Point mutations in a minibinder against archaeal ribonuclease P protein component 4

The target is ribonuclease P protein component 4, from Archaea.

Target sequence: MEKTSGGHKKIERKRKPSGQREIAGQRINELFALAEKEFSSEPELSNRYVSLAIRISQKYKVKIPSELKRRFCKGCHSYLVPGKNLRVRLQNSHLVYYCLSCKEIMRFPYIREQKQKRSERKL

Starting binder sequence: MEEELIEAFAEKFEEYGYDARDDIEVIMVEIINNHPEFKKLLTDENIDYLADVFEKYGKDMSESEIKKILRDFLKLIQ

Backbone model:
Amino acid sequence: MEKTSGGHKKIERKRKPSGQREIAGQRINELFALAEKEFSSEPELSNRYVSLAIRISQKYKVKIPSELKRRFCKGCHSYLVPGKNLRVRLQNSHLVYYCLSCKEIMRFPYIREQKQKRSERKL
Amino acid sequence: MEEELIEAFAEKFEEYGYDARDDIEVIMVEIINNHPEFKKLLTDENIDYLADVFEKYGKDMSESEIKKILRDFLKLIQ
């Protein structure tokens, strides 16, 4: 079968057609799952997976879902685990994430996580 | 086992392209996830080697040519 598409194909290297963004999105999700899996035993490998996911996101123009953006430090790209390398505080209706490795600060709206980060003193 | 690794690499390279270091690294990570015994192969040196080799050939490679490169790579690092 002739590659038929006369459309375009002046690519010297193998380039895959449509679906590259969808595949990249799946790979980003898998990399974060692997980063979580490896954090306890191999934190440097965990960070490597996060960095790779970020580069894939940039290469293929696929946004990292906001829930996954909370799992790494925007400053040093370390995978973040509360109580290990991440400190979480509630401040002015925001969750404030402090990366203990590079001291980067990230703030997220509290409302979506109210069931999870409710004031401890009400109970 | 090595043959299964070579088959998986060749299939993924044809599917996604392999002209960027990051694509080679992702493929390696996917394979290691299914074959943890190969985890030690995930090094910058090995990824750079494969990236350089595939860049140098840079052309339409058949699946068998890709597999030959991977077999030679595995022999080299043993």

All structures and binding outcomes described here are computed predictions, not measurements.

(1) The first mutant carries E15→K in helix 1 of the binder, where the glutamate only grazes target K16 and I23. The change is predicted to help binding, and this mutant becomes the parent. The lysine finds no lasting partner, but the binder shifts and its L42 settles against target R48. Direct contacts at position 15 do not explain the gain.

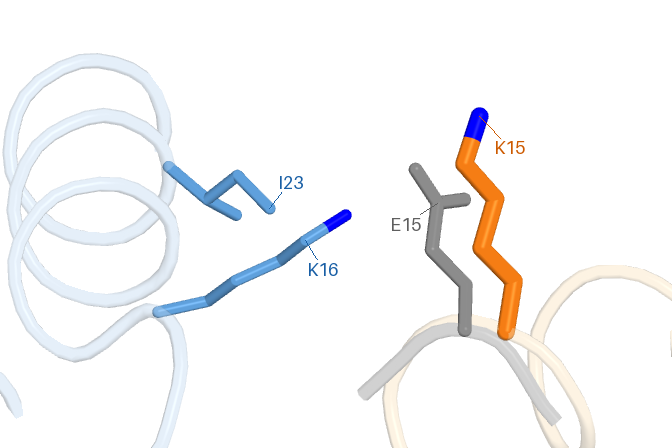
E15→K beside target K16 and I23, with the old side chain in gray, the new one in orange and target residues in blue. Each close-up shows one of several predicted models, with close polar atoms joined by dashes; the text goes by what most predictions agree on, which may be fewer bonds.

(2) I27→W and K39→Y are made together. Binder I27 brushes target R27, while K39, in a loop, forms a salt bridge with target E38 and rests on L45. According to the prediction, the pair makes the binder much worse at holding the target. No reliable bound arrangement emerges. The lost charge pair or the added aromatic bulk could be responsible.

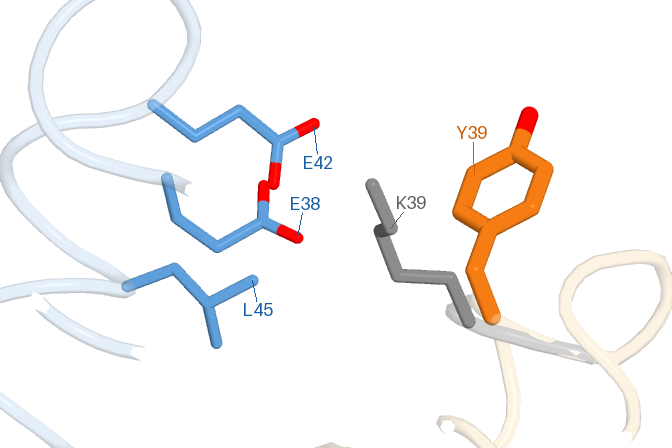
K39→Y laid onto the parent's pose, with target E38, E42 and L45.

(3) A20→Y alters a loop residue that lightly touches target K59, and N33→L a helix 2 residue lying against target L34. With these mutations, predicted affinity falls sharply. The binder can no longer be placed with confidence. Leucine would seem a reasonable neighbor for L34, so crowding by the tyrosine is plausible, but the two effects are not separated.

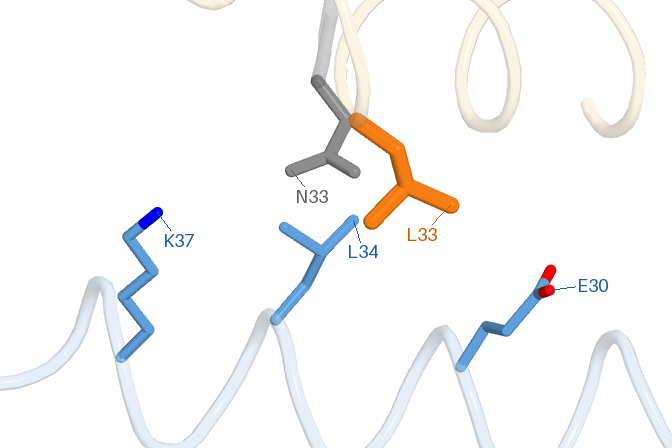
N33→L with target E30, L34 and K37.

(4) K39→E and K59→E reverse two loop charges on the binder. K39 pairs with target E38 and contacts L45, whereas binder K59 has no steady partner. The predicted binding outlook is strongly negative, with no well-defined complex. A glutamate at position 39 would face target E38 and E42, making repulsion a likely contributor.

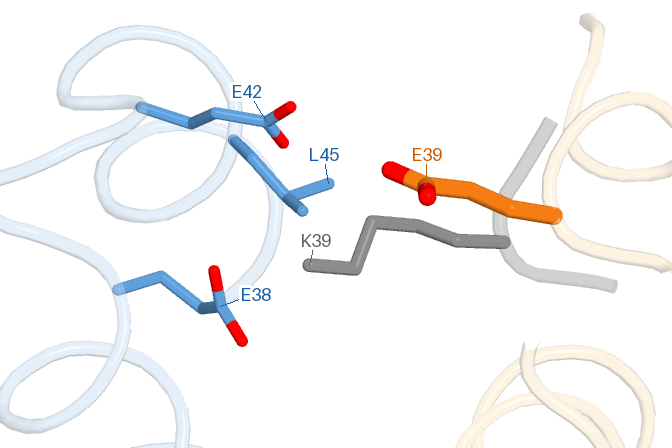
K39→E with target E38, E42 and L45.

(5) This mutant combines F13→I in helix 1, Y18→A and A20→S in the following loop, and S62→T in the strand. Of the original residues, only A20 reaches the target, grazing K59. Following these mutations, modelled binding is greatly enhanced, and all four pass into the new parent. S20 hydrogen-bonds to target K59. The pose shifts, bringing binder E30 against target R27, while binder V26, K39 and L42 lose their packing on target I56, L45 and R48, respectively. The small hydroxyl group may suit the nearby lysine, although no single mutation can be credited.

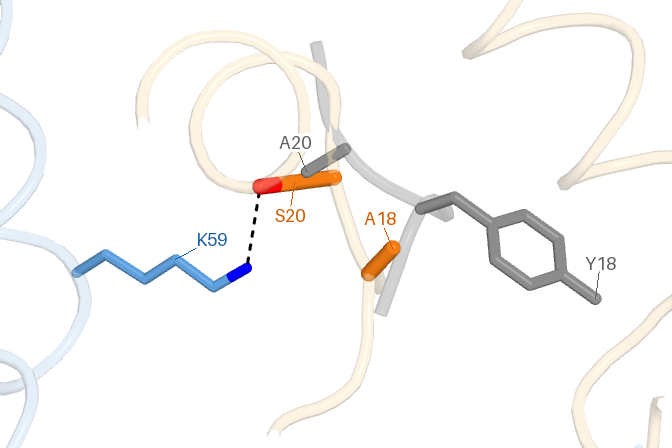
A20→S and Y18→A with target K59.

(6) V26→S replaces a helix 2 valine that sits against target R27 and L52. The change is predicted to hurt binding severely. The serine hydrogen-bonds to R27 and the binder moves. That polar contact apparently cannot replace the valine's nonpolar packing against the leucine and the arginine side chain.

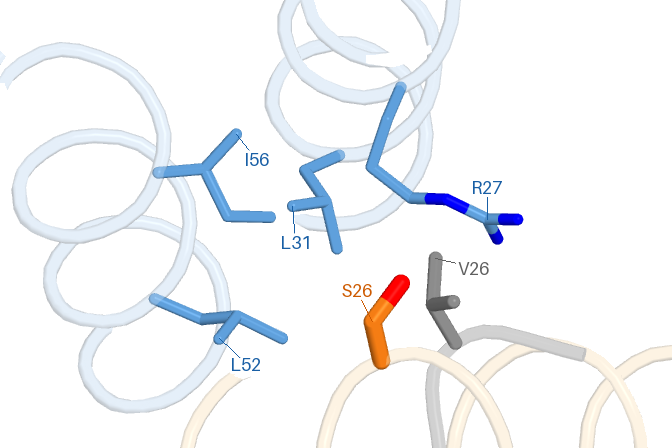
V26→S with target R27, L31, L52 and I56.

(7) D44→S removes a helix 3 aspartate that forms a salt bridge with target R48. According to the prediction, it leaves the binder far less able to hold the target. The serine scarcely reaches R48, which suggests that this position needs a side chain able to stay engaged with the arginine.

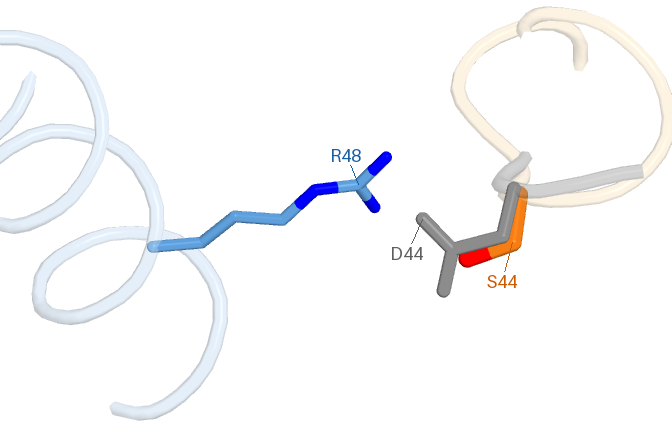
D44→S with target R48.

(8) D44→N changes the same partner of target R48, together with A10→I at a helix 1 position without steady target contact. Affinity is expected to increase, and the mutant becomes the parent. N44 lies against R48 and makes a backbone hydrogen bond with it, so a negative charge here appears dispensable if contact is kept. In the shifted pose, binder I10 grazes target I11, binder I13 meets target R13, and binder E14 pairs with target K9 while resting on I11. The gain may come from this grip on the target's N-terminal segment, from the new fit at R48, or from both.

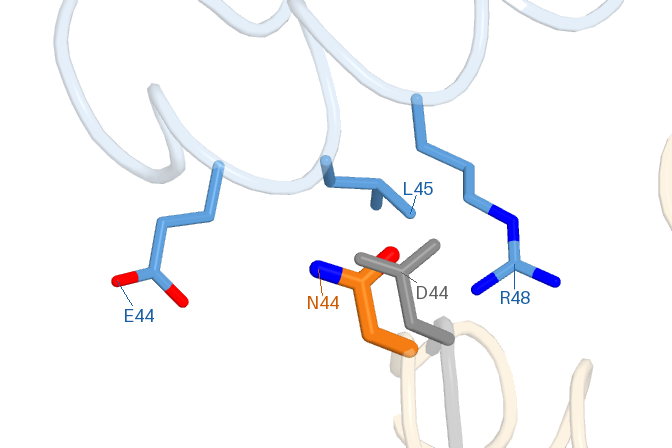
D44→N with target E44, L45 and R48, the previous binder laid onto the new pose.

(9) E7→A, E14→D and K15→M in helix 1 accompany D48→Y in helix 3. E7 has no regular partner, E14 engages target K9 and I11, K15 skims target K16, and D48 forms a salt bridge with target R48. The computed outlook for binding is strongly unfavorable, and no dependable pose is found. Shortening one bridging acid and removing another may both contribute.

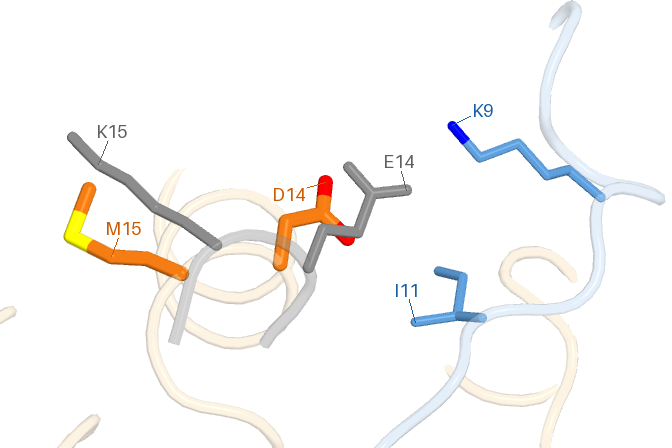
E14→D and K15→M laid onto the parent's pose, with target K9 and I11.

(10) K15→E restores the starting glutamate near target K16, and D19→Q alters the adjoining loop. D19 shares a backbone hydrogen bond with target R13, lies against K14 and forms a salt bridge with target K59. Following these mutations, predicted binding is greatly reduced. E15 grazes target R15 and Q19 hydrogen-bonds to target Q20, while binder I13, E14 and A18 lose contacts with target I11 and R13. The aspartate may help hold this region in register, although reversing the favorable mutation of mutant 1 could also matter.

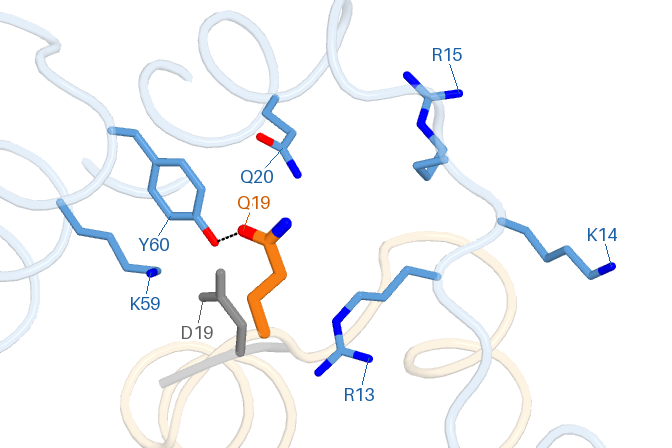
D19→Q with target R13, K14, R15, Q20, K59 and Y60.

(11) V26→S is combined with K59→E. In the current parent, V26 contacts target R27 and L31, and the backbone of binder K59 bonds to that of target R13. The combination is predicted to hurt binding badly. S26 again hydrogen-bonds to R27. E59 keeps the backbone bond and gains a salt bridge with target K14, but sits near the like charge of target E12. Given mutant 6, the serine may account for much of the loss.

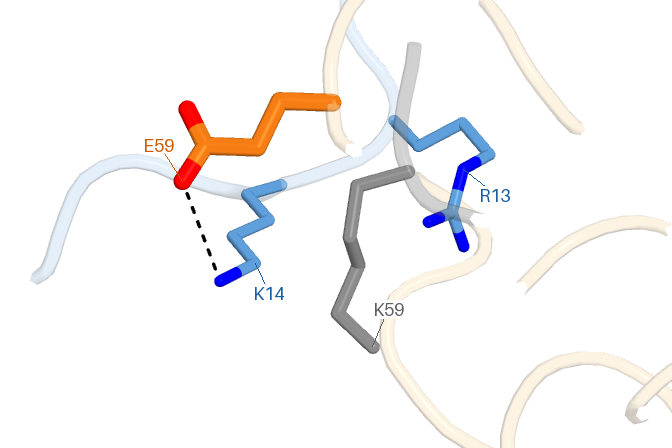
Binder K59→E with target R13 and K14.

(12) This mutant carries S20→A, E25→M, E30→A and D48→Y. S20 hydrogen-bonds to target K59, and E25 bridges target R48 and R55 while touching L52. Binder E30 and D48 pair with target R27 and R48, respectively. According to the prediction, the mutant is much poorer at holding the target. Its position is unresolved, probably because so much of the acidic surface facing the target's arginines is removed at once.

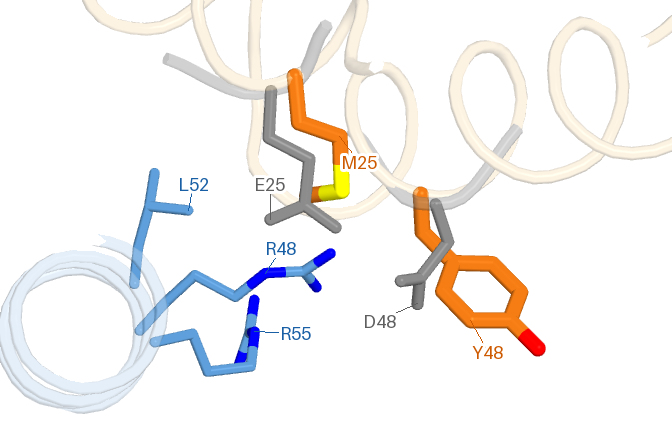
E25→M and D48→Y laid onto the parent's pose, with target R48, L52 and R55.

(13) I13→L, S20→P, N44→K and E63→K are introduced together. I13 rests on target I11 and R13, S20 bonds to target K59, and N44 engages target R48. E63, in helix 4, lies against target G7 and I11 and pairs with the backbone of K9. With this set, affinity is expected to drop steeply. No convincing complex forms in the model. Proline removes the serine hydroxyl and the new lysines would approach basic parts of the target, any of which could be costly.

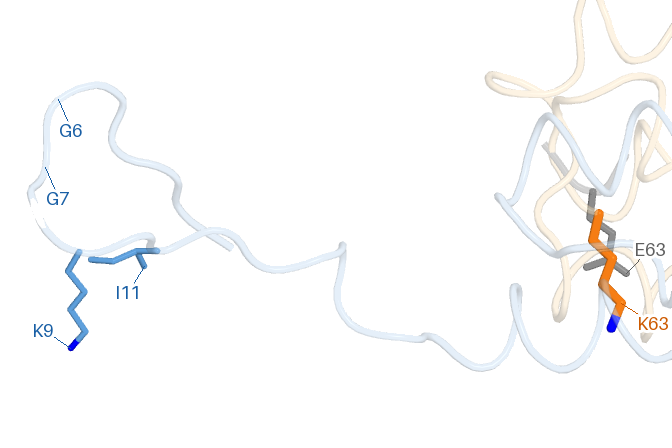
E63→K with target G6, G7, K9 and I11.

(14) K67→E reverses the charge of a helix 4 residue in marginal contact with target T4. The modelled binding outlook is strongly negative. E67 has no steady partner. Binder I13 and A18 lose contacts with target R13, and E14 loses its salt bridge with target K9, although helix 2 gains packing on target L31, L52 and I56. The hold on the N-terminal segment seems to loosen indirectly, but the contacts at position 67 do not show why.

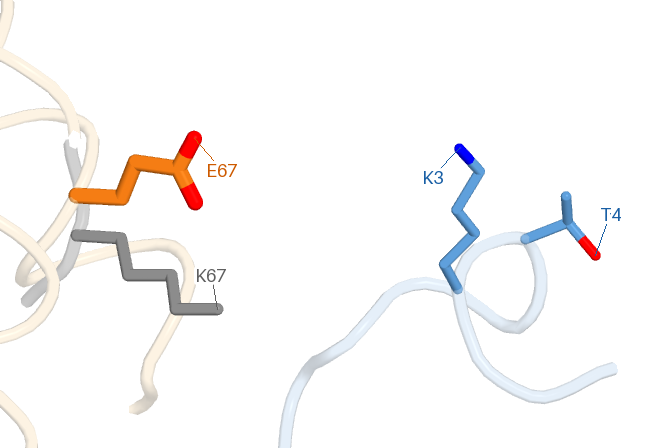
K67→E with target K3 and T4.

(15) E14→Y, E25→K, E63→K and K67→A span both contact regions. E14 and E63 engage the target around K9 and I11, K67 brushes target T4, and E25 bridges target R48 and R55. Following these mutations, computed binding is much weaker, and the binder has no clear placement. A lysine facing the arginines from position 25 is a likely liability, though its effect is not isolated.

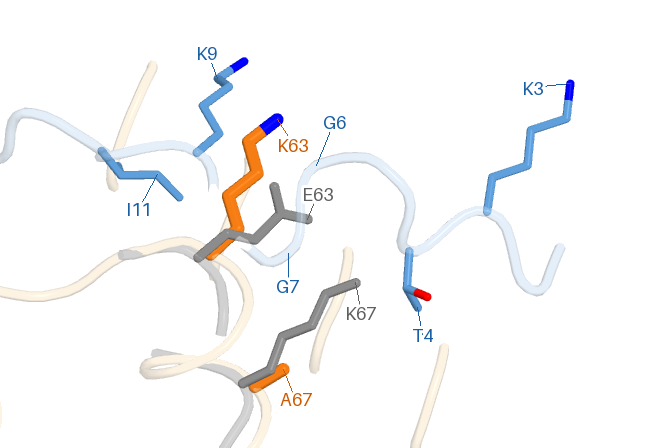
E63→K and K67→A laid onto the parent's pose, with target K3, T4, G6, G7, K9 and I11.

(16) V26→S is paired with I66→V in helix 4. V26 sits against target R27 and L31, and I66 against target I11. The pair is predicted to impair binding heavily. V66 still reaches I11, while S26 touches and hydrogen-bonds to R27 but gives up L31. Binder I13, E14 and I47 also lose packing. The serine is the likelier cause, since it is unfavorable alone in mutant 6.

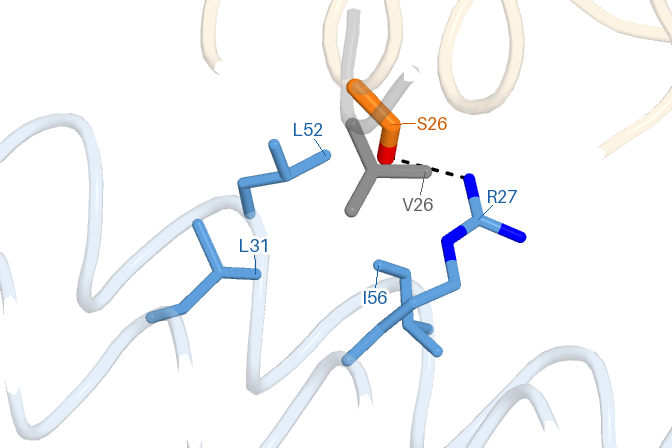
V26→S with target R27, L31, L52 and I56.

(17) This mutant contains A18→M, V26→S, V29→I and S64→D. A18 and S64 make backbone hydrogen bonds with target R13 and G7, respectively. V26 contacts target R27 and L31, and V29 rests on target Y49. According to the prediction, the binder holds the target far less well. I29 reaches both L31 and Y49, S26 bonds to R27 and D64 to target H8, and M18 lies against R13. However, the backbone bonds from binder positions 18, 19 and 64 disappear, which may compound the cost of losing V26.

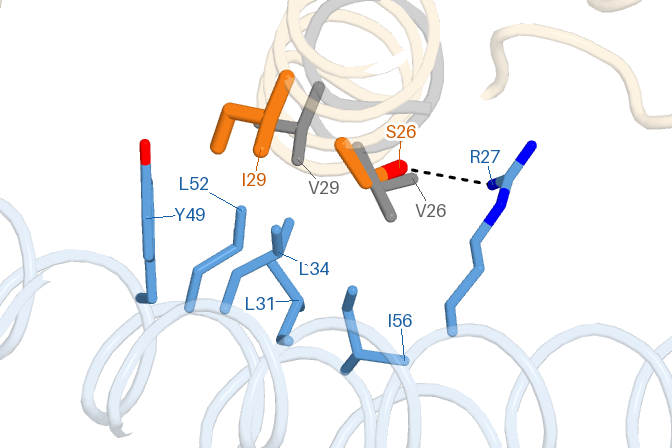
V29→I and V26→S with target R27, L31, L34, Y49, L52 and I56.

(18) K15→Y, V26→Y, N44→M and K67→Y bring in larger side chains. K15 and K67 only skim target K16 and T4, whereas V26 fits against target R27 and L31, and N44 against target R48. With these mutations, predicted affinity decreases greatly. The model settles on no trustworthy pose. Tyrosine may be too large for the valine's site, but the other mutations cannot be excluded.

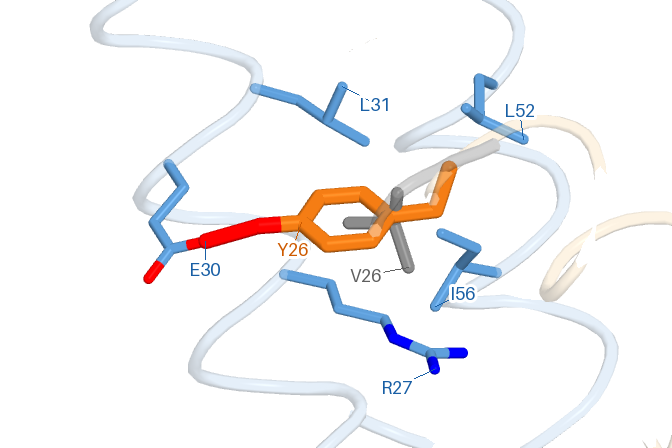
V26→Y with target R27, E30, L31, L52 and I56.

(19) E30→F replaces a helix 2 glutamate that lies along target R27 and forms a salt bridge with it, while also sitting near the like-charged target E30. The predicted binding outlook is negative, though less severely so than for the other losses. The ring contacts target R27, E30, L31 and L34, but the salt bridge is gone. Binder I13 and D19 also lose contacts with target R13, as does I47 with target R48. Broader local packing apparently does not repay these losses.

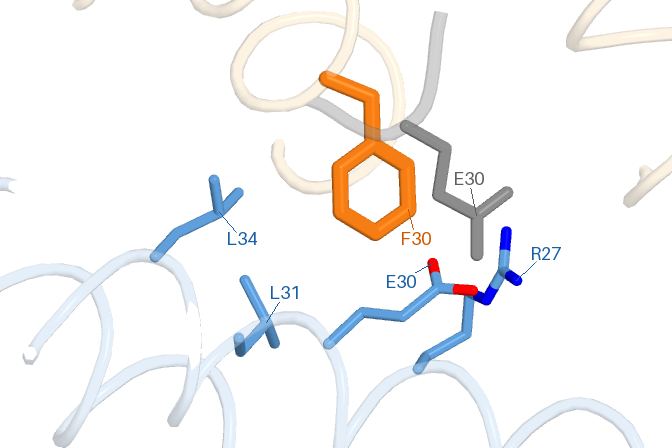
Binder E30→F with target R27, E30, L31 and L34.

The best design is mutant 8, which carries A10→I, F13→I, E15→K, Y18→A, A20→S, D44→N and S62→T. It is predicted to bind far better than the starting binder, and its interface is modelled with confidence.

Final binder sequence: MEEELIEAFIEKIEKYGADSRDDIEVIMVEIINNHPEFKKLLTNENIDYLADVFEKYGKDMTESEIKKILRDFLKLIQ

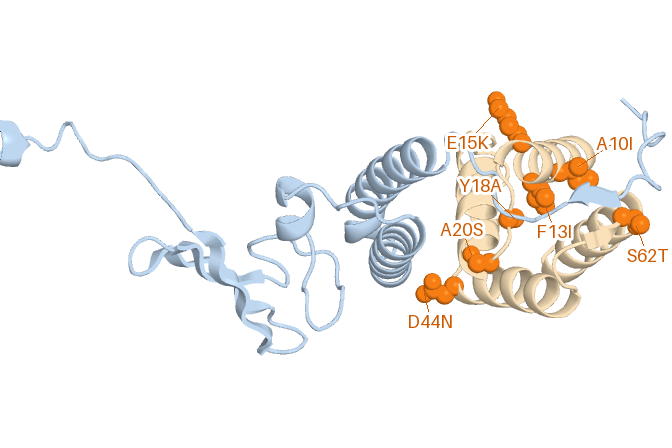
The final complex, with the target in pale blue, the binder in pale orange and side chains that differ from the start as orange spheres.

The predictions favor a binder that meets the target's basic helical face with acids. Binder D19 and D23 pair with target K59, D22 and E25 with R55, E25 and D48 with R48, and E30 with R27. Among these charges, binder V26 and V29 supply compact nonpolar packing near target L31 and Y49, with the clearest evidence for valine at 26. The favored design also has a small hydrogen-bonding residue at 20, a lysine at 39 facing target E38, and a residue at 44 that stays engaged with R48, as asparagine and aspartate both do.

The target's N-terminal segment provides a second surface. There the predictions favor nonpolar binder residues at 13 and 66 against target I11, a glutamate at 14 for target K9, and backbone hydrogen bonds from binder positions 18, 19, 59, 61, 63 and 64 to the target between G7 and R13.

Single mutations argue against serine at binder positions 26 or 44, phenylalanine at 30, and glutamate in place of lysine at 15 or 67, even though those two lysines hardly contact the target. Combined mutations suggest, less firmly, avoiding new lysines opposite basic target residues and bulky aromatics in place of small or salt-bridging side chains.